# Side-chain changes in a minibinder against transaldolase

Target, transaldolase from Actinomyces: MKRTIFLDSASLRDIAYAEEVGCVGGITMNPSLLAREHVVDVIDHLRNIVHMFSGTIMYQPIALENGYLEDAQRALELDSERICIKVPPLARYMPIARRLKTDGYAVALTAVTTGEQIAIAGAINANYIIPYVDRAANDHRGSDNIVNEIMTYGTGDIPVIAASVKTMQQLSECYFQGAYAVSTSMKVIEELLSEDMAIEAMQSFDLEYNHD

Starting binder, 63 residues: MSEKHKKIVERIEKAPNPAEVLKAWIEYLAEQAAENGGELSEDQAEYLAELVEILEEYEERNS

This is the structural model for those sequences.
Amino acid sequence: MKRTIFLDSASLRDIAYAEEVGCVGGITMNPSLLAREHVVDVIDHLRNIVHMFSGTIMYQPIALENGYLEDAQRALELDSERICIKVPPLARYMPIARRLKTDGYAVALTAVTTGEQIAIAGAINANYIIPYVDRAANDHRGSDNIVNEIMTYGTGDIPVIAASVKTMQQLSECYFQGAYAVSTSMKVIEELLSEDMAIEAMQSFDLEYNHD
Amino acid sequence: MSEKHKKIVERIEKAPNPAEVLKAWIEYLAEQAAENGGELSEDQAEYLAELVEILEEYEERNS
Repeated sequence: MKRTIFLDSASLRDIAYAEEVGCVGGITMNPSLLAREHVVDVIDHLRNIVHMFSGTIMYQPIALENGYLEDAQRALELDSERICIKVPPLARYMPIARRLKTDGYAVALTAVTTGEQIAIAGAINANYIIPYVDRAANDHRGSDNIVNEIMTYGTGDIPVIAASVKTMQQLSECYFQGAYAVSTSMKVIEELLSEDMAIEAMQSFDLEYNHD
Repeated sequence: MSEKHKKIVERIEKAPNPAEVLKAWIEYLAEQAAENGGELSEDQAEYLAELVEILEEYEERNS
């Protein structure tokens, strides 16, 4: 499985960039990102995304108290092959995750803060596991080595999409430890595609070829 | 227009309410043109014109 990067955004402008440039393997979003975009009708917003983006779409239902399964099912009706449902590692959501898997849908275990939670991802037959790297490292209850622990405890069977990645150092360490992908901001993705050393090399090639 | 851009247009045209998607894409292309000193390649100019035309037709039908 080739490594990739995910865009963490609910912005249609950001998603147009991602599709046009072809630089990401998927997108993730959450209720906070949807709120920042002032999204009122989430299913309609997802419908827009399905028609503009060709990669994996990772959705966390906004109906956190009641209707999580129904929200997930409405989202999956838009495109069950590209949409993956994110569920947190909490007891009340595990029957929902298992139901979605039994129905043939993709599920990711998200908001993971300890390495041993890979066992929960295994028990529900999750397609992905999404650790919150920075958040786990900055809370005494979380692991400060979470991607490495997940990869070691789980023997690499479930792809890791590292989220809550705040720095380039964290991003680099996630890939070194075996993450399948990092989900990160538009700013970080743009920074990766505008490296000064690459720009300088291209300018040098142009000057040398054109004999000035 | 490139095959890539043709495929994107086809997907957008299948949307039941394409206006927000079209506006987002037009905004992206306009920002790219501004970063390049207002220059667009022939393919980019044709692509942008197609997106604008589709948006105008949609808004006219739904006015």

The site was a mostly helical surface of the target. Leu12, Ala16, Tyr17 and Met52 offered nonpolar contact, bordered by the charged Arg13, Glu19, Glu20 and Arg47 and the polar Asn48 and His51. The binder's first helix ran past target Glu19 and Glu20, its second covered the nonpolar patch, and its third reached Glu20.

All structures and outcomes here were computed by structure prediction, and none was measured in an assay. Each candidate was built from and compared with the template, the best design up to that point.

## I54L

Binder Ile54, in the third helix, had no steady contact with the target. With leucine there, predicted binding was weaker, and the complex could not be modelled with confidence. The interface contacts did not explain the loss.

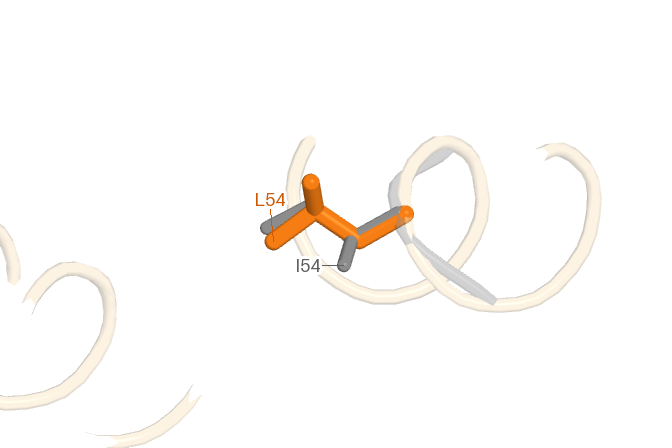
I54L, with no target residue near enough to draw; close-ups show old side chains in gray, new ones in orange and target residues in blue. Dashes in these pictures mark polar contacts in a single prediction; only those that persist from model to model count as bonds in the text.

## R11H/A15P

Binder Arg11, in the first helix, formed a salt bridge with target Glu19 and a hydrogen bond to the Met52 backbone. Ala15, in the following loop, rested against target His51. The pair of changes was predicted to destabilize the complex greatly, and no reliable pose emerged. Histidine lacks arginine's reach and dependable charge, while proline restricts the backbone, so either could have been responsible.

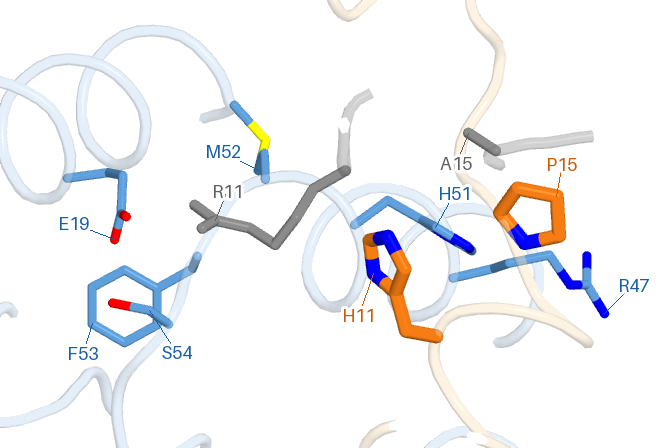
R11H/A15P laid onto the template's pose, near target Glu19, His51 and Met52.

## I8F/R11E/K14M/E31R

Binder Ile8 lay against target Glu19, the salt-bridge partner of Arg11. Binder Lys14 grazed target His51, and Glu31 paired with target Arg13. Predicted affinity decreased sharply, leaving the binder's placement uncertain. Two charge reversals would have turned attractive pairs into repulsive ones, a plausible cause, although neither was tested alone.

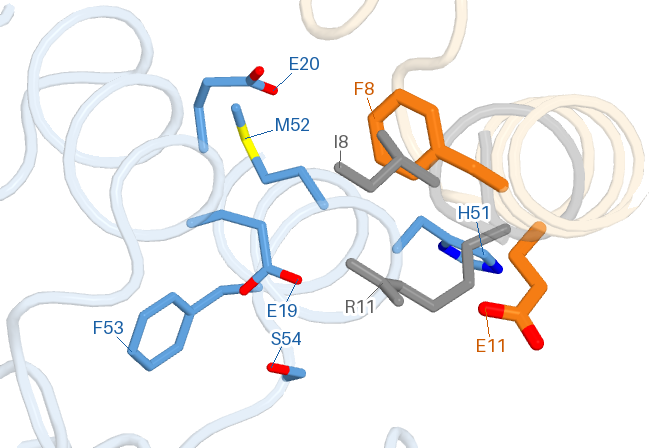
R11E and I8F laid onto the template's pose, near target Glu19, Glu20 and Met52.

## K14R/Y28W

Binder Lys14 only brushed target His51, whereas Tyr28, in the second helix, sat against target Tyr17 and Glu20. This candidate was predicted to bind much more weakly and had no dependable docking arrangement. Since K14R preserved the charge at a marginal contact, crowding by the larger tryptophan was the likelier explanation.

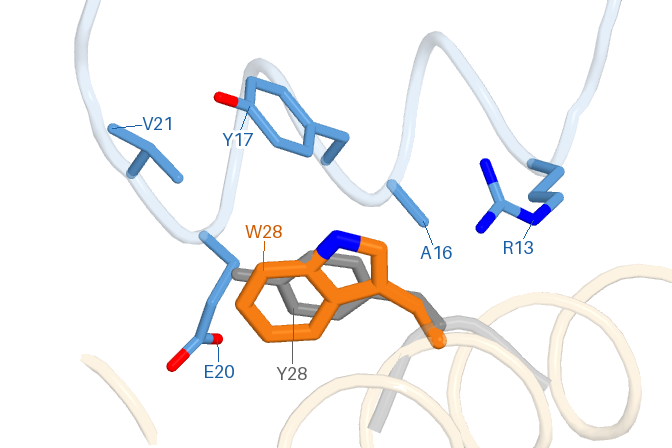
Y28W beside target Ala16, Tyr17 and Glu20.

## W25I/E31D

In the binder's second helix, Trp25 covered target Ala16, Glu19 and Met52, and Glu31 formed a salt bridge with target Arg13. Predicted binding was stronger, and the candidate became the template.

Ile25 retained only the Met52 contact, while Asp31 kept the salt bridge. Elsewhere, new hydrogen bonds joined binder Arg11 to target Ser54, binder Glu20 to target Asn48, and binder Gln44 to target Glu20. The Arg11 salt bridge was lost, as was a hydrogen bond from binder Tyr47 to target Glu20. Shorter side chains may have let the helices settle differently, but neither change could be credited alone.

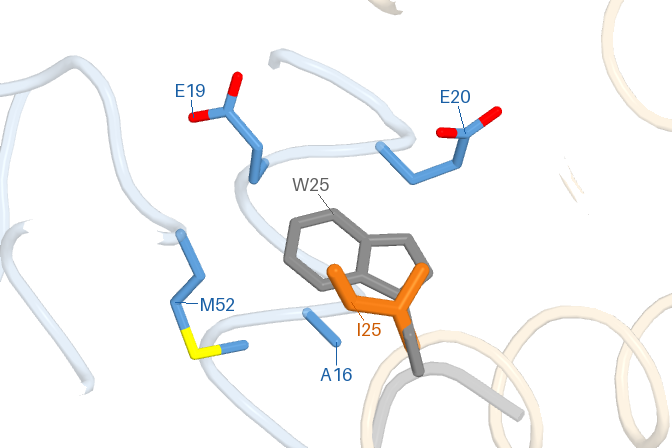
W25I beside target Ala16, Glu19, Glu20 and Met52.

## P16D/I25F/Y28I/Q32R

Binder Pro16, in the loop, touched target Arg47. In the second helix, Ile25 met target Met52, Tyr28 met Tyr17 and Glu20, and Gln32 just reached Glu20. Together the changes were predicted to destabilize the complex severely, and no trustworthy pose remained. Losing the proline's rigidity or placing a branched side chain at 28 might have disturbed the fit.

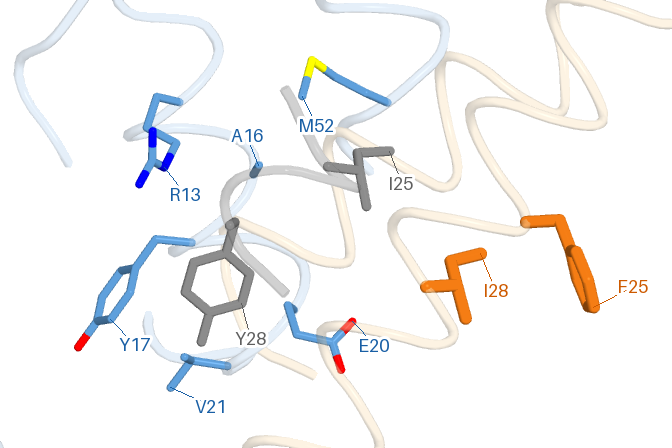
Y28I and I25F laid onto the template's pose, near target Ala16, Tyr17 and Met52.

## Y28M

Binder Tyr28 still rested on target Tyr17 and Glu20. With methionine in its place, predicted affinity increased greatly, and the change was carried forward. Met28 kept both contacts and added target Ala16. A flexible, unbranched nonpolar chain probably followed this helical surface more closely than a rigid ring could, and this time the gain belonged to a single change.

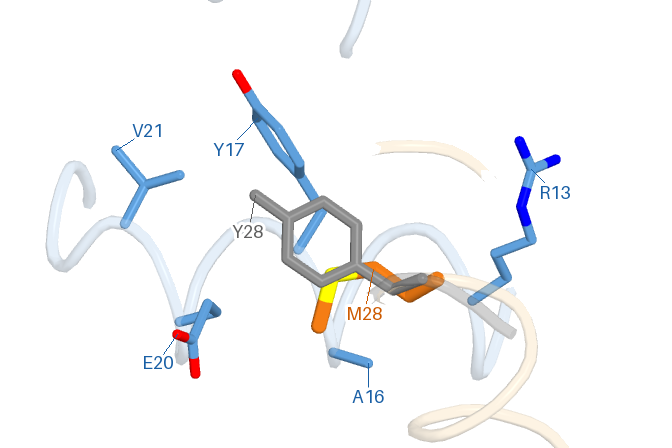
Y28M beside target Ala16, Tyr17 and Glu20.

## R11P

In the new template, binder Arg11 lay against target His51 and Ser54 and hydrogen-bonded to Ser54 and the Phe53 backbone, although it also approached the like-charged Arg82. Proline made predicted binding far weaker. Pro11 touched only His51. The lost hydrogen bonds, perhaps compounded by distortion of the first helix, apparently outweighed any relief of repulsion.

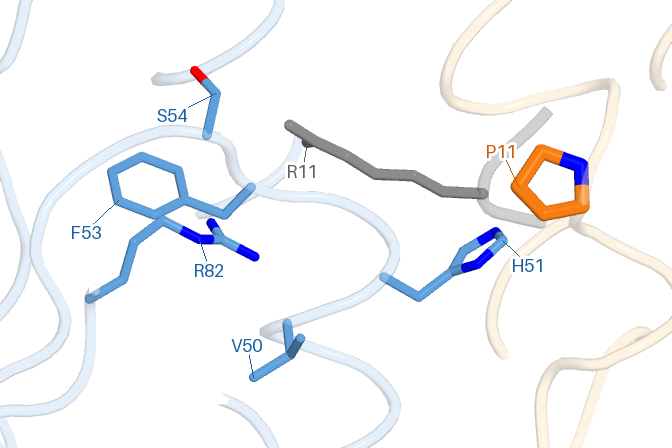
R11P near target His51, Phe53, Ser54 and Arg82.

## I12T/A24L

Binder Ile12, in the first helix, made glancing contact with target His51, and Ala24, in the second, sat against target Leu12. The candidate was predicted to bind far more weakly, with its position unresolved. Leucine may have been too large for the space alanine occupied, or threonine may have loosened the binder's own packing.

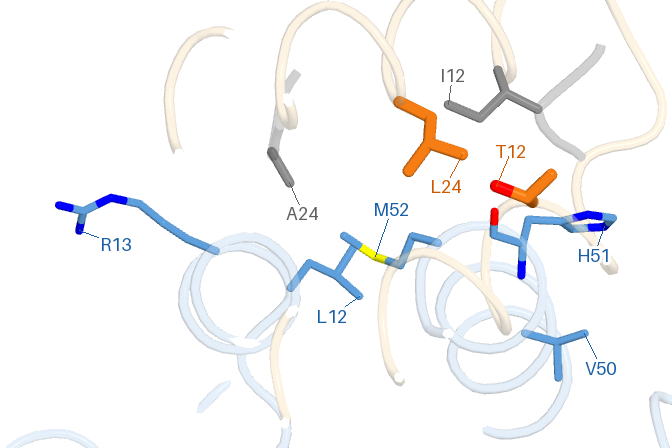
A24L/I12T laid onto the template's pose, near target Leu12 and His51.

## P18K/M28Y/Q44H/V52I

Binder Met28 spanned target Ala16, Tyr17 and Glu20, and Gln44 hydrogen-bonded to that same glutamate. Binder Pro18 and Val52 had no persistent target contacts. Predicted affinity fell steeply, and the binder could not be placed reliably. Restoring tyrosine reversed a large gain and probably contributed, though the other changes may have added to the loss.

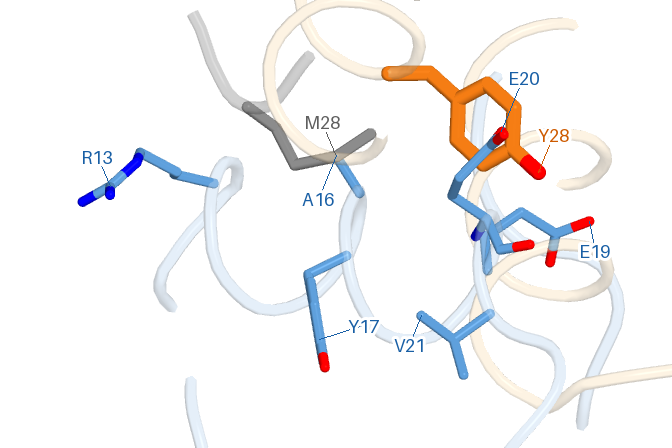
M28Y laid onto the template's pose, near target Ala16, Tyr17 and Glu20.

## E35A

Binder Glu35, in the second helix, had no lasting contact with the target. Predicted binding was essentially unchanged, and the template stayed. Ala35 made no steady contact either, suggesting that this position lay outside the working interface.

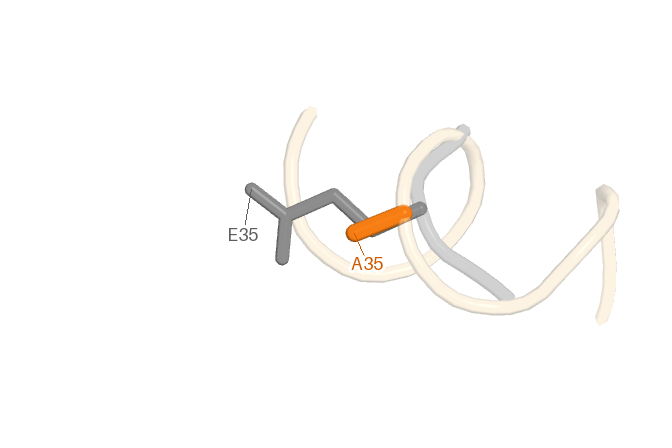
E35A, with no target residue near enough to draw.

## E27L/D31E

Binder Glu27 skimmed target Arg13, while Asp31 lay against that arginine and formed a salt bridge with it. Predicted affinity stayed about level, so the changes were not retained. Leu27 remained a marginal contact and Glu31 preserved the bridge. Either acid seemed able to serve at 31.

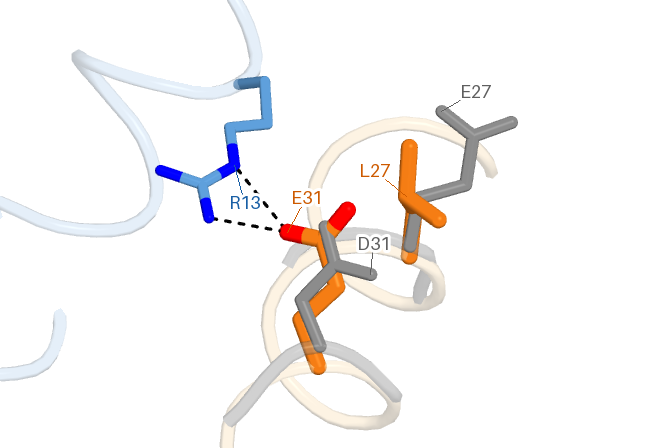
D31E/E27L beside target Arg13.

## R11W/M28H/D31Q/Y47H

Binder Arg11 hydrogen-bonded to target Phe53 and Ser54, Met28 covered Ala16, Tyr17 and Glu20, and Asp31 paired with Arg13. Binder Tyr47 scarcely reached target Glu20. The combination was predicted to destabilize the complex greatly and yielded no credible pose. It removed an arginine, a well-fitted methionine and a salt bridge at once, so the cause was probably shared.

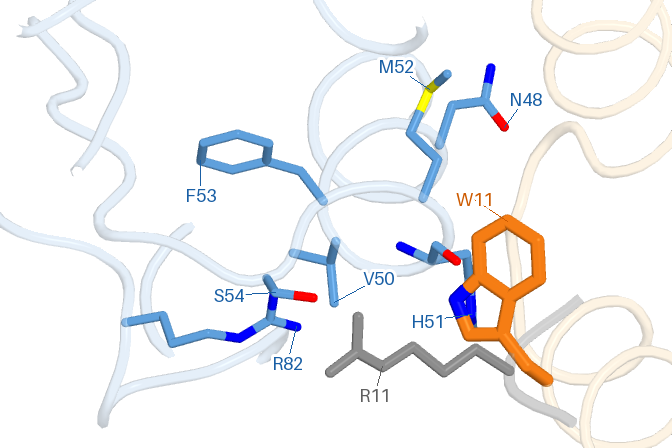
R11W laid onto the template's pose, near target His51, Phe53 and Ser54.

## A15E/E20I/E27Y/D31E

Binder Ala15 touched target His51, and binder Glu20 hydrogen-bonded to target Asn48. Glu27 grazed target Arg13, with which Asp31 formed its salt bridge. Predicted binding was much weaker, and the arrangement of the complex was uncertain. Because D31E had been tolerated earlier, the likelier causes were the added bulk at 15 or 27, or isoleucine's inability to hydrogen-bond with Asn48.

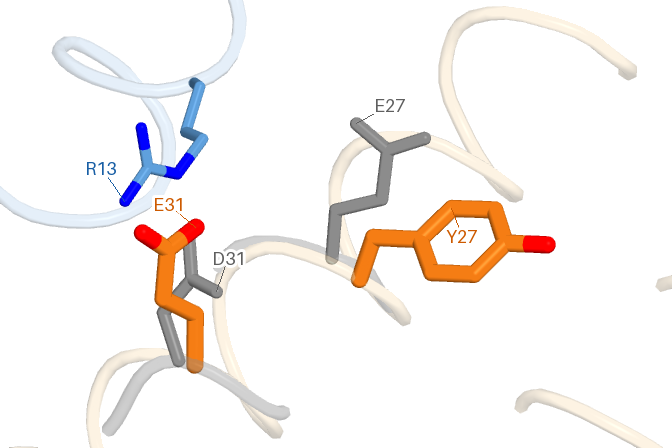
D31E and E27Y laid onto the template's pose, beside target Arg13.

## V21R/M28Y/D31E/Q32E

Along the binder's second helix, Val21 met target Asn48 and Met52, Met28 covered Ala16, Tyr17 and Glu20, Asp31 paired with Arg13, and Gln32 brushed Glu20. Predicted affinity decreased markedly, with no convincing pose. Besides the return of tyrosine, a long charged chain in valine's place and a new acid near target Glu20 were both plausible liabilities.

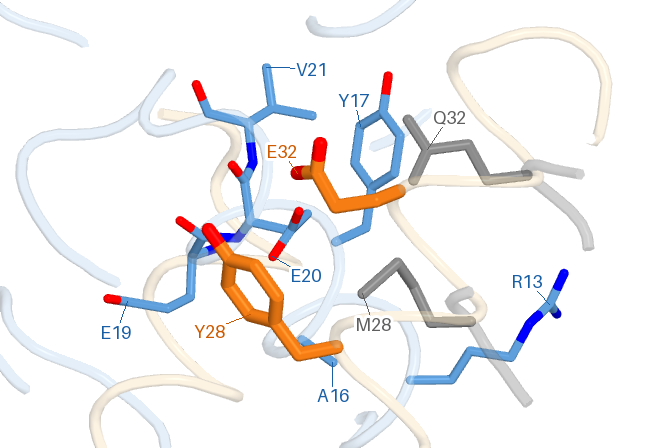
M28Y and Q32E laid onto the template's pose, near target Tyr17 and Glu20.

## I25F/Q32M/Q44R/E60A

Binder Ile25 now only lightly touched target Ala16 and Met52, and Gln32 just reached target Glu20. In the third helix, Gln44 hydrogen-bonded to that glutamate, while Glu60 had no steady target contact. The changes were predicted to stabilize the complex, and this candidate became the template.

Phe25 covered target Ala16, Glu19 and Met52, Met32 lay against Tyr17, and Arg44 formed a salt bridge with Glu20. Ala60 stayed clear of the interface. Binder Lys4 also gained a salt bridge with target Glu20, while Arg11 returned to Glu19, leaving Phe53, its hydrogen bond to Ser54 and the nearby Arg82. Fuller packing and better charge pairing probably both helped, though no change was isolated. I25F had also appeared in a much poorer candidate, so its value could not be judged apart from its companions.

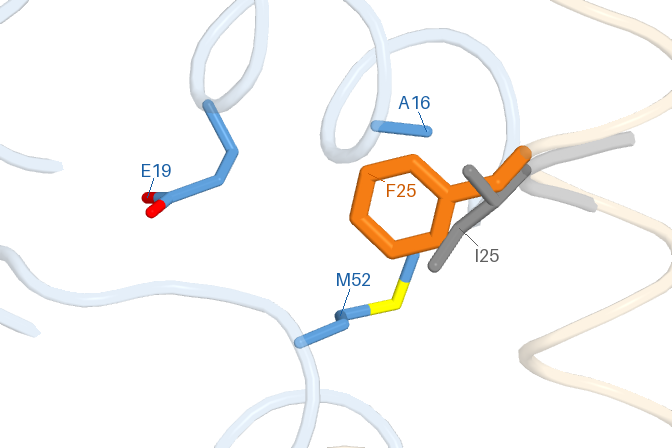
I25F beside target Ala16, Glu19 and Met52.

## P18L

Binder Pro18, early in the second helix, made no steady target contact. With leucine, the binder was predicted to bind far more weakly and could not be positioned with confidence. No lost contact explained this, although proline may have helped set the start of the helix.

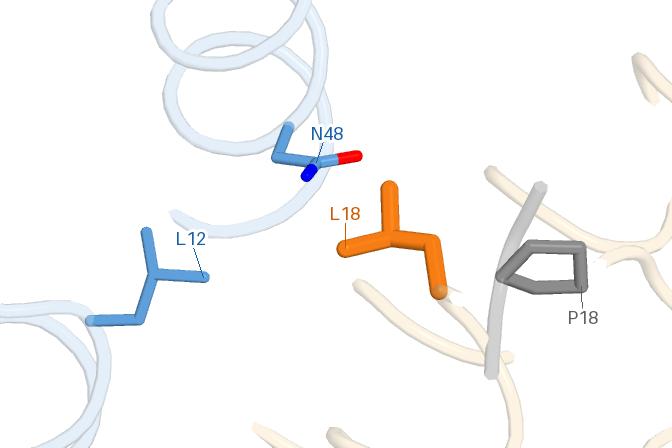
P18L laid onto the template's pose, near target Leu12 and Asn48.

## The resulting design

The best design was the I25F/Q32M/Q44R/E60A candidate: MSEKHKKIVERIEKAPNPAEVLKAFIEMLADMAAENGGELSEDRAEYLAELVEILEEYEARNS

It differed from the start by W25F/Y28M/E31D/Q32M/Q44R/E60A. Its predicted binding was far stronger, and its interface was modelled with confidence.

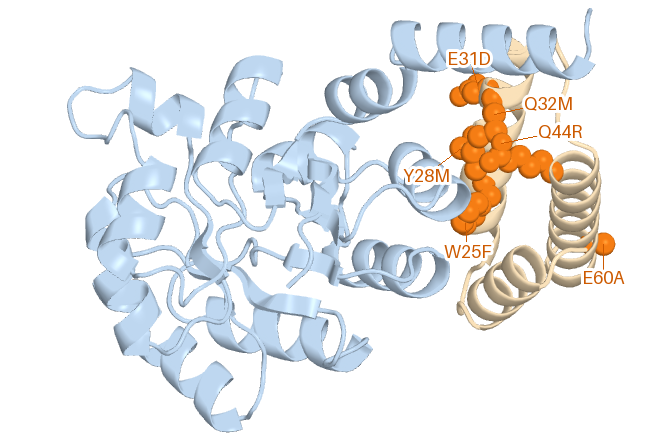
The final complex, with the target pale blue, the binder pale orange and side chains that differ from the start as orange spheres.

## What this target wants from a binder

The predictions favored a nonpolar face on the binder's second helix. The clearest preference was for flexible methionine at 28, across target Ala16, Tyr17 and Glu20. Around it, the best design placed compact Val21 against target Asn48 and Met52, small Ala24 against Leu12, Phe25 over Ala16, Glu19 and Met52, and Met32 against Tyr17.

At the rim, the predictions favored complementary charges: binder Arg11 for target Glu19 and the backbone near Met52, Lys4 and Arg44 for target Glu20, and an acid at 31 for target Arg13. Binder Glu20 supplied a hydrogen bond to target Asn48.

They disfavored replacing binder Arg11 and putting rings at 28. Candidates that reversed the salt-bridging charges or enlarged positions 15, 21 or 24 also fared poorly, though always with other changes present. Binder Pro18 and Ile54 were best left alone despite having no steady contact with the target.